The target is an ABC transporter permease from Bacillus, possibly just one domain of it.

Target sequence: MDETPLYNNHISQNDLPSCTIEEERKIPFCCVIPLPHGFRLVPYCKPQLVYNIGCLGTTKEMCRKTIQVEDCGQTEIDLHILKAKGCISFLVNIDVEPVCEKDVCSSAPHTKEMILCCEGTVCVDQTLKCSINCLPDTHLDCEHVQVCDLQAKPICEDCCHFIKVTGYFQICSD

Starting binder sequence: DDWRELFATANPDEREVAIEFLPKFQKKIKELGGKKSDPEYREEILEKMVKALLEVLRPEFSKPRQ

Predicted complex (target, then binder):
């Protein structure tokens, strides 16, 4: 295993000289929610995320390249490229609660907690795979698009408070 | 001649494609004859071909998103 440099997943970044770890496959997203005065993010709240991949698809491309090596002459390379292209639309919910419950009144008899929401769209243009062979048709579904590092953090600028929601999508074609 | 250093500049997807091309490059190198049939020389040529391939692959996997 240690003589097999082809398994990048098993090579720690400390073993590689100035190698860039593959952050290019991450598709970051964020949205910002104004936080009303006198309310705060519920402690340990995990945001809820729903995303629509109906406008996300795959395309197949072929690219012909020439490699020149002095003693071998020219070598043509046909690259079959599978790409994910389109958009991911998303909706995020977070929970907020009163800072001082005594100061907050409700039109509903049960609770003073509220759900706040933000939304967004990210554009995707990402190479999923290259091969010397023709690539099969690939359909992306929800299990192929995963979410990582979904977080909500309060931010305060001037007299305004906001909650910033961040995370990233990761597209895996298997 | 340093395979570890060569692949250190490539991401996992680039490496996977390079592996697919190895048999094709080796076949082309076997067509070299005479004094160019030395195993050390053929390995040097293979390394150069893989290096050139990785330079072609890098733009395809490094598409700007931002």
């Amino acid at each position: 295993m240690d003589e097999t440099p082809l398994y990048n997943n098993h090579i720690s970044q400390n073993d590689l000289p100035s190698c860039t770890i593959e952050e290019e496959r991450k598709i970051p997203f964020c949205c910002v929610i104004p936080l009303p005065h006198g309310f705060r993010l519920v402690p340990y709240c995990k945001p809820q995320l729903v995303y629509n991949i109906g406008c996300l698809g795959t395309t197949k491309e072929m690219c012909r390249k020439t490699i020149q090596v002095e003693d071998c002459g020219q070598t043509e390379i046909d690259l079959h490229i599978l790409k994910a292209k389109g958009c991911i639309s998303f909706l995020v919910n977070i929970d907020v609660e009163p800072v001082c419950e005594k100061d907050v009144c409700s039109s509903a008899p049960h609770t003073k907690e509220m759900i706040l929401c933000c939304e967004g769209t990210v554009c995707v243009d990402q190479t999923l795979k290259c091969s010397i062979n023709c690539l099969p048709d690939t359909h992306l579904d929800c299990e192929h698009v995963q979410v990582c590092d979904l977080q909500a953090k309060p931010i305060c600028e001037d007299c305004c408070h906001f909650i910033k929601v961040t995370g990233y999508f990761q597209i895996c074609s298997d | 001649d340093d395979w570890r250093e060569l692949f250190a500049t490539a991401n996992p997807d680039e490496r996977e494609v390079a592996i697919e091309f190895l048999p094709k490059f080796q076949k082309k190198i076997k067509e070299l004859g005479g004094k160019k049939s030395d195993p050390e020389y053929r390995e040097e040529i293979l390394e150069k071909m893989v290096k050139a391939l990785l330079e072609v692959l890098r733009p395809e996997f490094s598409k700007p998103r931002q």

Every structure and outcome here is a computed prediction, untested by experiment.

Q: What does L32M/M49F, in the binder's second and third helices, do?

A: It is predicted to bind better than the start and becomes the running best. Met32 rests against the target's Cys72, which leucine only grazed. Phe49 covers the same target residues as methionine did, Val69, Cys72 and Thr75, and the binder's Lys48 gains a salt bridge to the target's Asp71. Fuller packing around Cys72 may explain the gain, though neither edit is isolated.

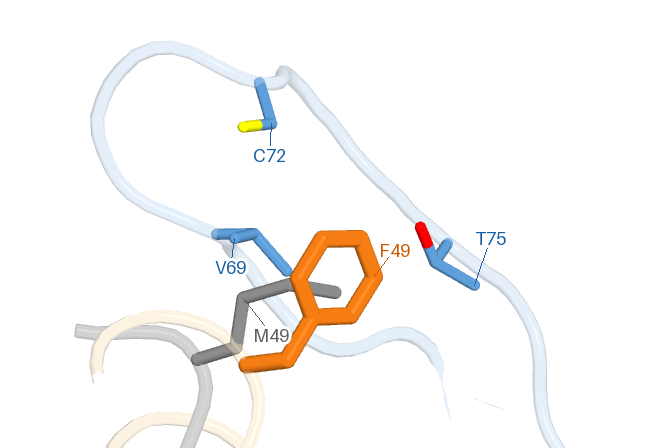
M49F beside the target's Val69, Cys72 and Thr75, with the old side chain gray, the new one orange and target residues blue. Only one of the repeated predictions is pictured each time, with dashes for its possible hydrogen bonds; only those that persist from model to model count as bonds in the text.

Q: How does A52S/F61A, in the third helix, compare?

A: It is predicted to bind far worse. Ala52 sat against the target's Ile67 and Val69, and Phe61 against its Thr127, Lys129 and Cys130. The mutant cannot be placed reliably, perhaps because it adds a hydroxyl to one greasy patch and strips a ring from another.

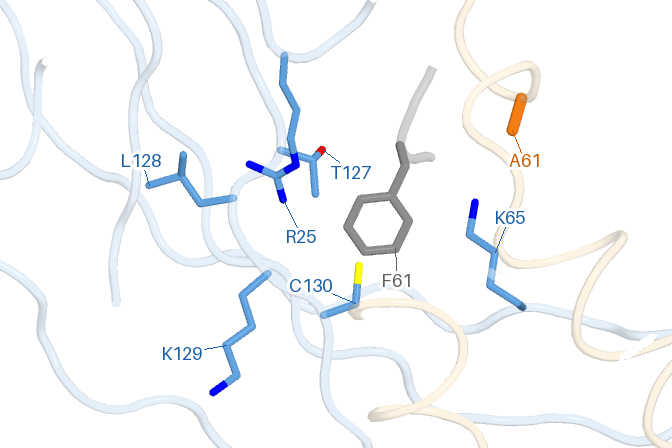
F61A, laid onto the earlier pose, near the target's Thr127, Lys129 and Cys130.

Q: What about F21Y/Q66L, in the second helix and the tail?

A: This pair is expected to reduce affinity. Phe21 nestles among the target's Ile77, Leu79 and Ile132. Tyrosine adds a hydrogen bond to the backbone of the target's Asp78 but loses Leu79, and the binder shifts. Position 66 makes no lasting contact either way.

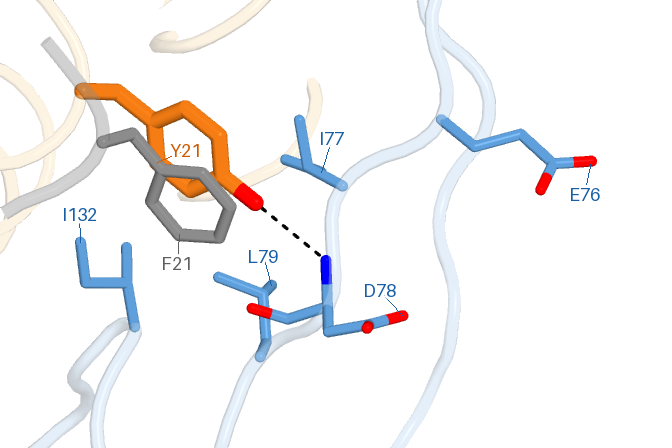
F21Y among the target's Ile77, Asp78, Leu79 and Ile132.

Q: What happens with L53K/Q66S, in the third helix and the tail?

A: Predicted affinity falls sharply, and the binder's placement becomes uncertain. Leu53 only brushed the target's Ile67 and Ile77, but a charge beside those hydrophobic side chains could be costly, or could upset the binder's own fold. Gln66 had no stable contact to lose.

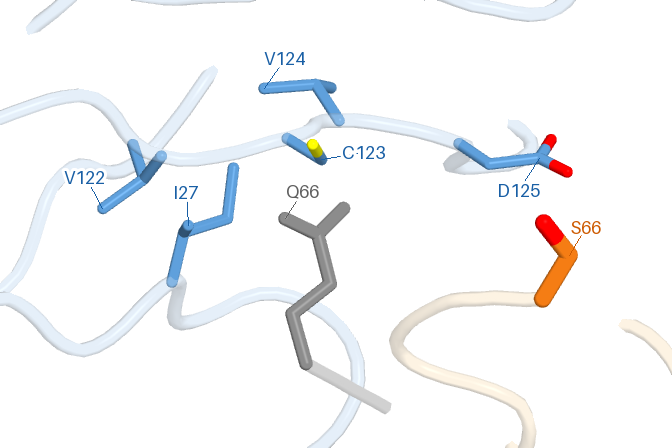
Q66S, laid onto the earlier pose, near the target's Ile27, Cys123 and Asp125.

Q: And F21Y/P64V, pairing the tyrosine with another tail edit?

A: The mutant is predicted to bind worse. Tyr21 again trades the target's Leu79 for a backbone hydrogen bond to Asp78 as the pose moves, while valine, like proline, just skims the target's Asp125. The repeat suggests that this hydrophobic site accommodates a hydroxyl poorly.

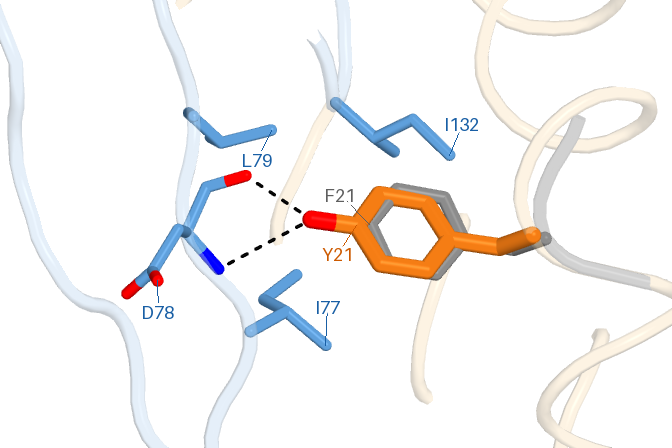
F21Y by the target's Ile77, Asp78, Leu79 and Ile132, with the old binder laid onto the new pose.

Q: Where does P12E/Q66L, in the second helix and the tail, land?

A: It is expected to reduce affinity, and its pose is unreliable. Pro12 hardly met the target's Thr20 and Gln66 had no regular partner, so the contacts do not explain the result.

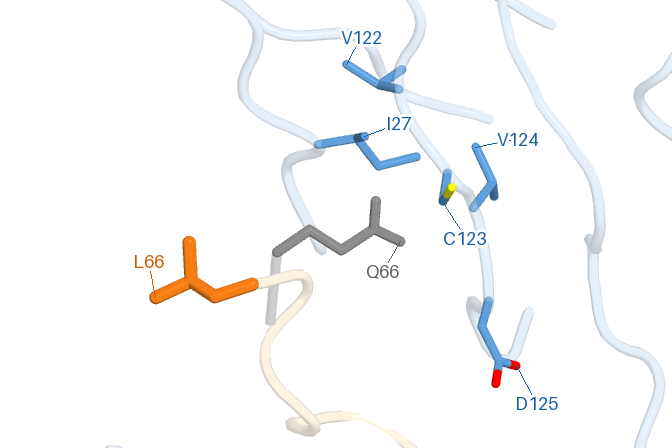
Q66L near the target's Ile27, Cys123 and Asp125.

Q: What comes of M32F/K48R/A52L, three larger side chains across the second and third helices?

A: They are predicted to bind worse together. Phe32 reaches the target's Asp71 as well as Cys72, and Arg48 moves the salt bridge from the target's Asp71 to Glu70. Leu52 keeps the target's Ile67 but loses Val69, while the binder's Phe25 and Val56 come away from Ile67. Crowding there is one possible cause.

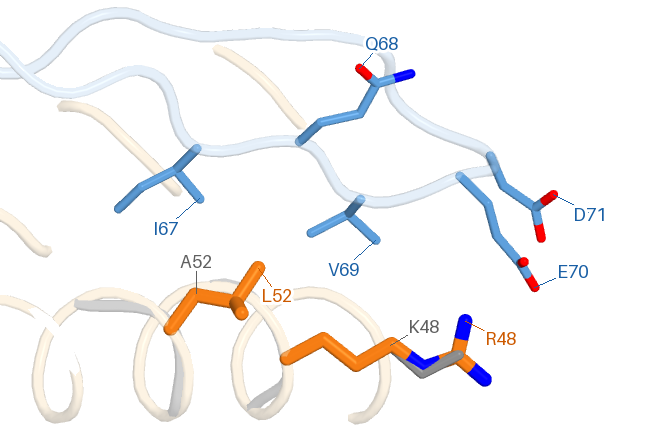
K48R and A52L along the target's Ile67 to Asp71, with the old binder laid onto the new pose.

Q: How does D13H/F21D/M32F, all in the second helix, fare?

A: It is predicted to bind much worse, with no dependable pose. The edits remove Asp13's salt bridge with the target's Arg25, replace the methionine at its Cys72, and put a carboxylate where Phe21 met its Ile77, Leu79 and Ile132. Burying that charge would be expensive, though the blame cannot be divided.

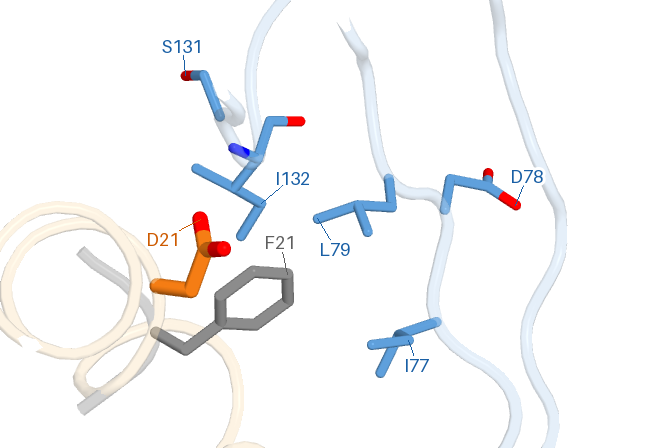
F21D, laid onto the earlier pose, among the target's Ile77, Leu79 and Ile132.

Q: What is the effect of K28Y/P64V, in the second helix and the tail?

A: The model expects reduced affinity. Tyr28 leans on the target's Thr75 as lysine did, and Val64 makes only glancing contacts. Elsewhere, the binder's Phe25, Lys48 and Ala52 lose the target's Ile67, Glu70 and Val69 respectively, so the ring may disturb nearby packing.

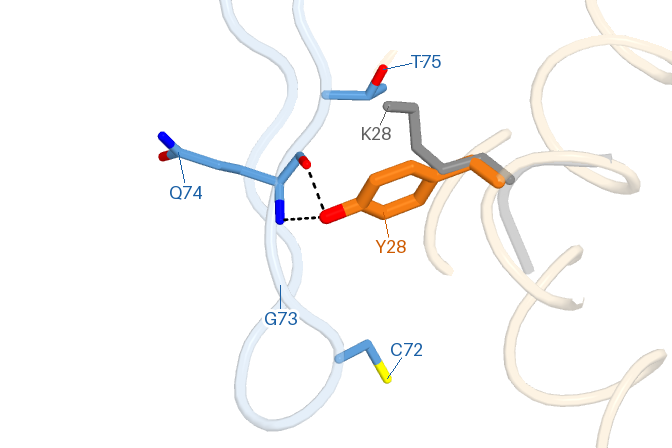
K28Y beside the target's Cys72 to Thr75, with the old binder laid onto the new pose.

Q: What about F21L/I45A/A52G, three smaller side chains in the second and third helices?

A: This mutant is predicted to bind worse, and its position on the target is uncertain. Phe21 served the target's Ile77, Leu79 and Ile132, Ile45 its Cys72, and Ala52 its Ile67 and Val69. Trimming all three probably leaves gaps, and glycine may also loosen the helix.

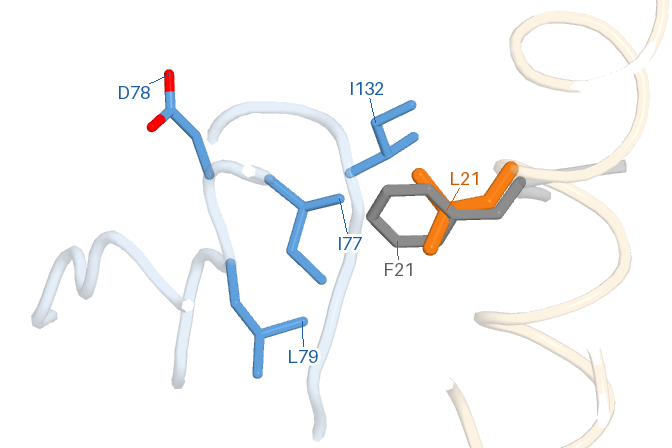
F21L, laid onto the earlier pose, by the target's Ile77, Leu79 and Ile132.

Q: How does F7L/P64S, in the first helix and the tail, do?

A: It is expected to enhance affinity and becomes the running best. Phe7 had no consistent contact, but in a shifted pose Leu7 and the binder's Arg15 both meet the target's Ile11. Ser64 settles against the target's Gln126, where proline only skimmed Asp125. Either new foothold could account for the gain.

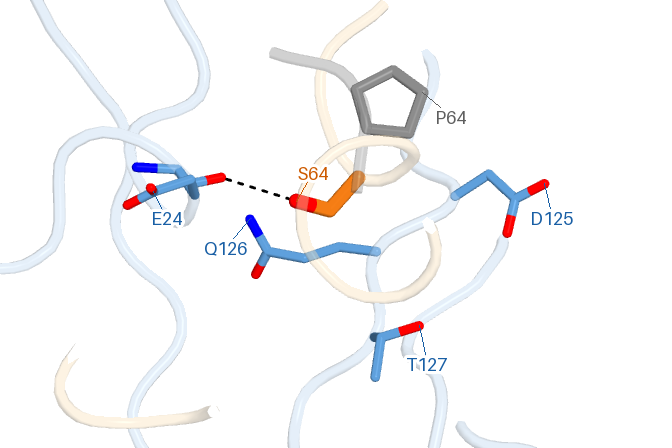
P64S near the target's Asp125, Gln126 and Thr127.

Q: What does F25Y/L53T, in the second and third helices, change?

A: It is predicted to bind worse. Tyr25 loosens phenylalanine's hold on the target's Ile67, and Thr53, like leucine, scarcely reaches it. The pose shifts and hydrogen bonds form elsewhere, but these apparently cannot offset more polar groups beside a hydrophobic strand.

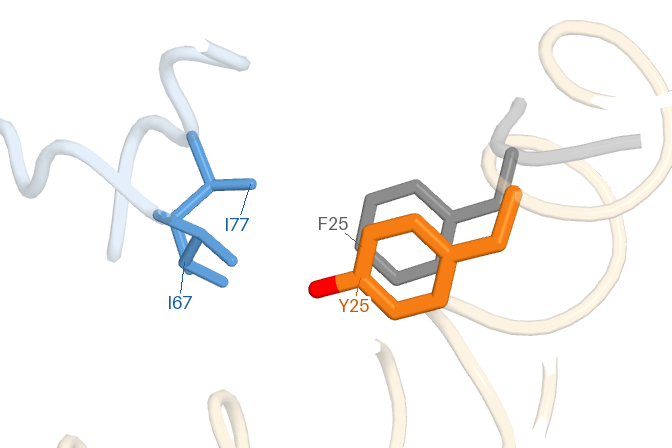
F25Y beside the target's Ile67 and Ile77.

Q: And L22R/F25Y, both in the second helix?

A: The pair is expected to reduce affinity. Unlike leucine, Arg22 reaches the target, hydrogen bonding to the backbone of Asn8. But the binder shifts, Tyr25 leaves the target's Ile67 for Thr75, and the binder's Phe21 loses the target's Ile132. Both mutants with Tyr25 weaken the Ile67 contact, which hints that phenylalanine fits better.

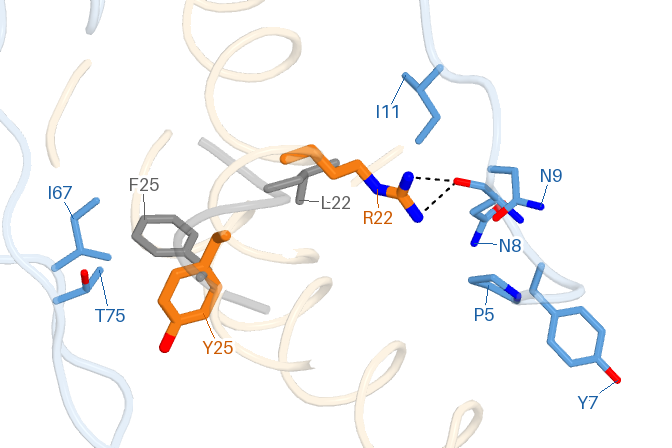
L22R and F25Y with the target's Asn8, Ile67 and Thr75.

Q: What happens with K48L/F61Y/S64A, in the third helix and the tail?

A: The mutant is predicted to bind worse. Leu48 still touches the target's Glu70 but cannot form lysine's salt bridge with Asp71. Tyr61 gains a hydrogen bond to the backbone of the target's Cys130 while losing Lys129, and Ala64 only grazes its Gln126. Any of these losses could matter.

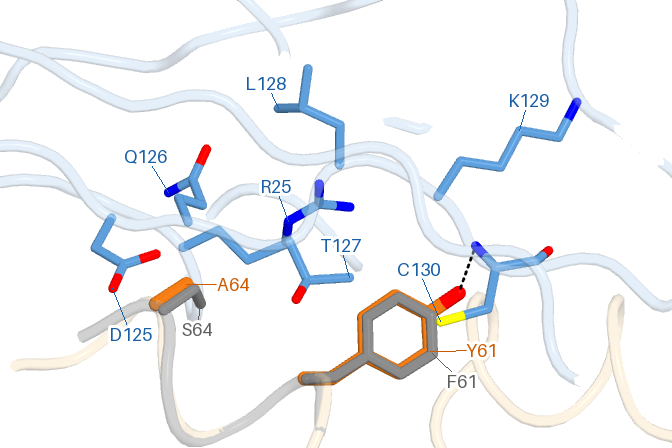
F61Y and S64A along the target's Asp125 to Cys130.

Q: How does I19L/F61M, in the second and third helices, compare?

A: Predicted affinity drops. Position 19 has no lasting target contact before or after. Met61 keeps the target's Cys130 but gives up Thr127 and Lys129, suggesting that a flexible chain covers this surface less well than a flat ring.

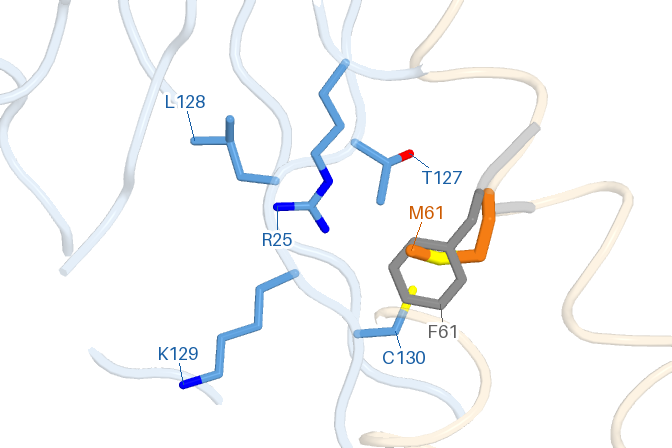
F61M near the target's Thr127, Lys129 and Cys130.

Q: What about F49M/E60Y, both in the third helix?

A: It is predicted to bind worse. Tyr60 retains contact with the target's Ile81 and the backbone hydrogen bond to Thr127, but loses glutamate's salt bridge with Lys65 and side-chain hydrogen bond to Thr127. Met49 meets the same residues as phenylalanine, yet the binder's Lys48 and Ala52 lose the target's Glu70 and Val69, contacts that arrived with L32M/M49F. Both edits may contribute.

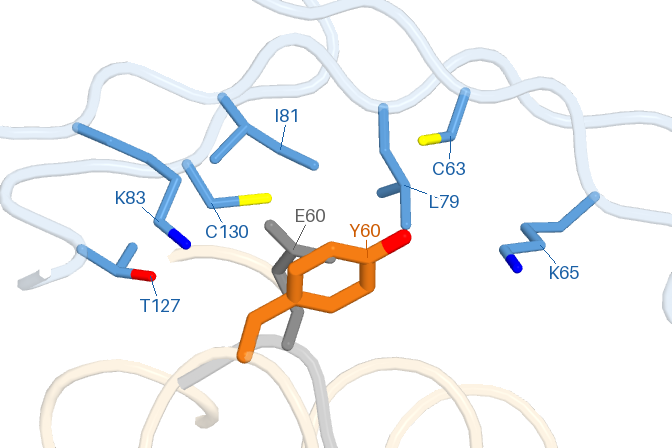
E60Y among the target's Lys65, Ile81 and Thr127.

Q: Where does L7P/R65I, in the first helix and the tail, land?

A: It is expected to reduce affinity. Ile65 lies against the target's Glu24, whereas arginine only brushed Lys26. Pro7, however, loses leucine's contact with the target's Ile11, and the pose shifts. Proline lacks the backbone NH that a helix relies on, so it may also distort the binder.

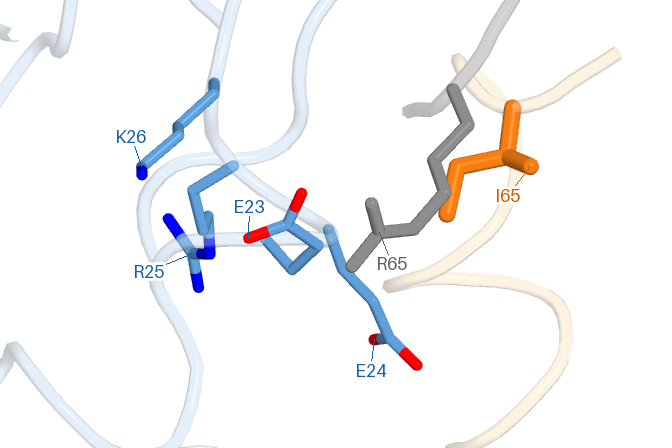
R65I beside the target's Glu24 and Lys26.

Q: What comes of E44Q/R65N/Q66N, in the third helix and the tail?

A: Predicted affinity is about the same, and the running best stays. All three positions touch the target faintly or not at all, before and after, which may be why these polar swaps matter little.

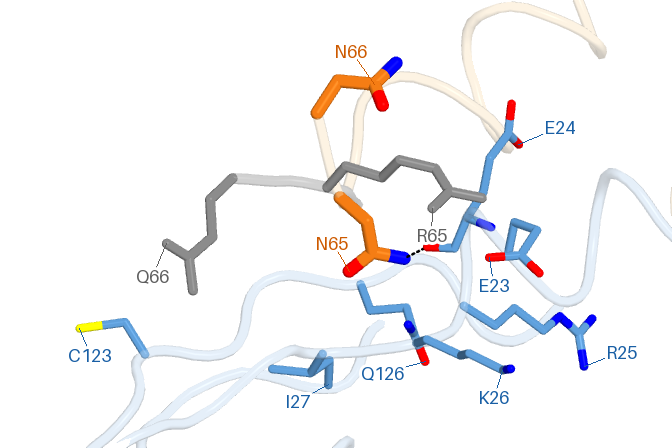
R65N and Q66N near the target's Glu24, Lys26 and Ile27.

Q: How does V56I/P59E/Q66N, also in the third helix and the tail, fare?

A: It is predicted to bind better and becomes the running best. Ile56 meets the target's Lys65 and Ile67 as valine did, with an extra carbon that may fill the space better. Position 59 stays out of steady contact, though replacing proline could stabilize the helix. Asn66 now rests on the target's Ile27, which it did not in the previous mutant. No edit can be credited alone.

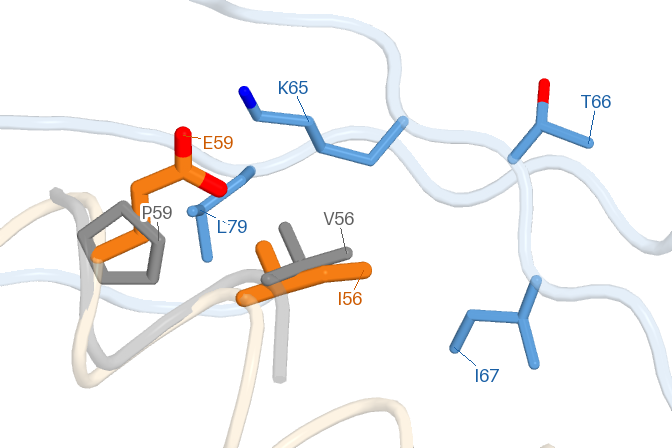
V56I and P59E near the target's Lys65, Ile67 and Leu79.

That mutant is the best overall. It carries F7L/L32M/M49F/V56I/P59E/P64S/Q66N, has a confidently modelled interface, and is predicted to bind far better than the start.

Final binder sequence: DDWRELLATANPDEREVAIEFLPKFQKKIKEMGGKKSDPEYREEILEKFVKALLEILREEFSKSRN

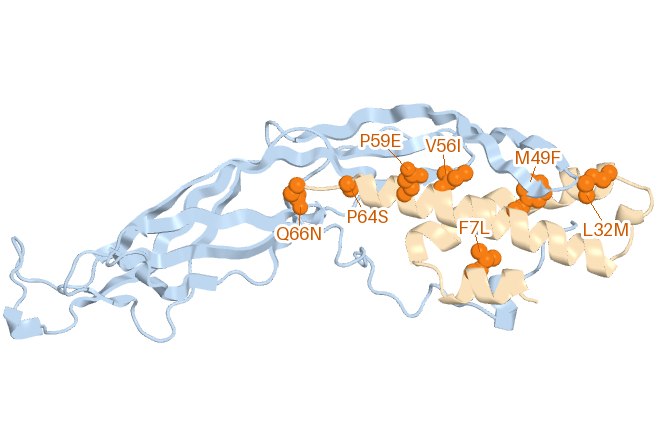
The final complex, with the target pale blue, the binder pale orange and side chains that differ from the start as orange spheres.

So what does this target want? The predictions favor hydrophobic side chains from the binder's second and third helices laid across its strands. Phenylalanine suits position 21 against the target's Ile77, Leu79 and Ile132, position 25 against Ile67, position 49 against Val69, Cys72 and Thr75, and position 61 against Thr127, Lys129 and Cys130. Around these rings, the best design uses Met32 at the target's Cys72, Ile45 at Val69, and a small Ala52 and larger Ile56 at Ile67.

Polar partners line the edges. The binder's Asp13 pairs with the target's Arg25, Lys36 with Asp71, Lys48 with Glu70 and Arg58 with Glu24, while its Glu20 and Glu60 hydrogen bond to Ser131 and Thr127.

Since every edit came with others, the cautions are inferences. The predictions disfavor tyrosine at binder positions 21, 25 and 61, even when it adds a hydrogen bond. They also argue against charges at 21 or 53, smaller side chains at 21 or 61, replacing Ala52, and proline at 7 in the first helix.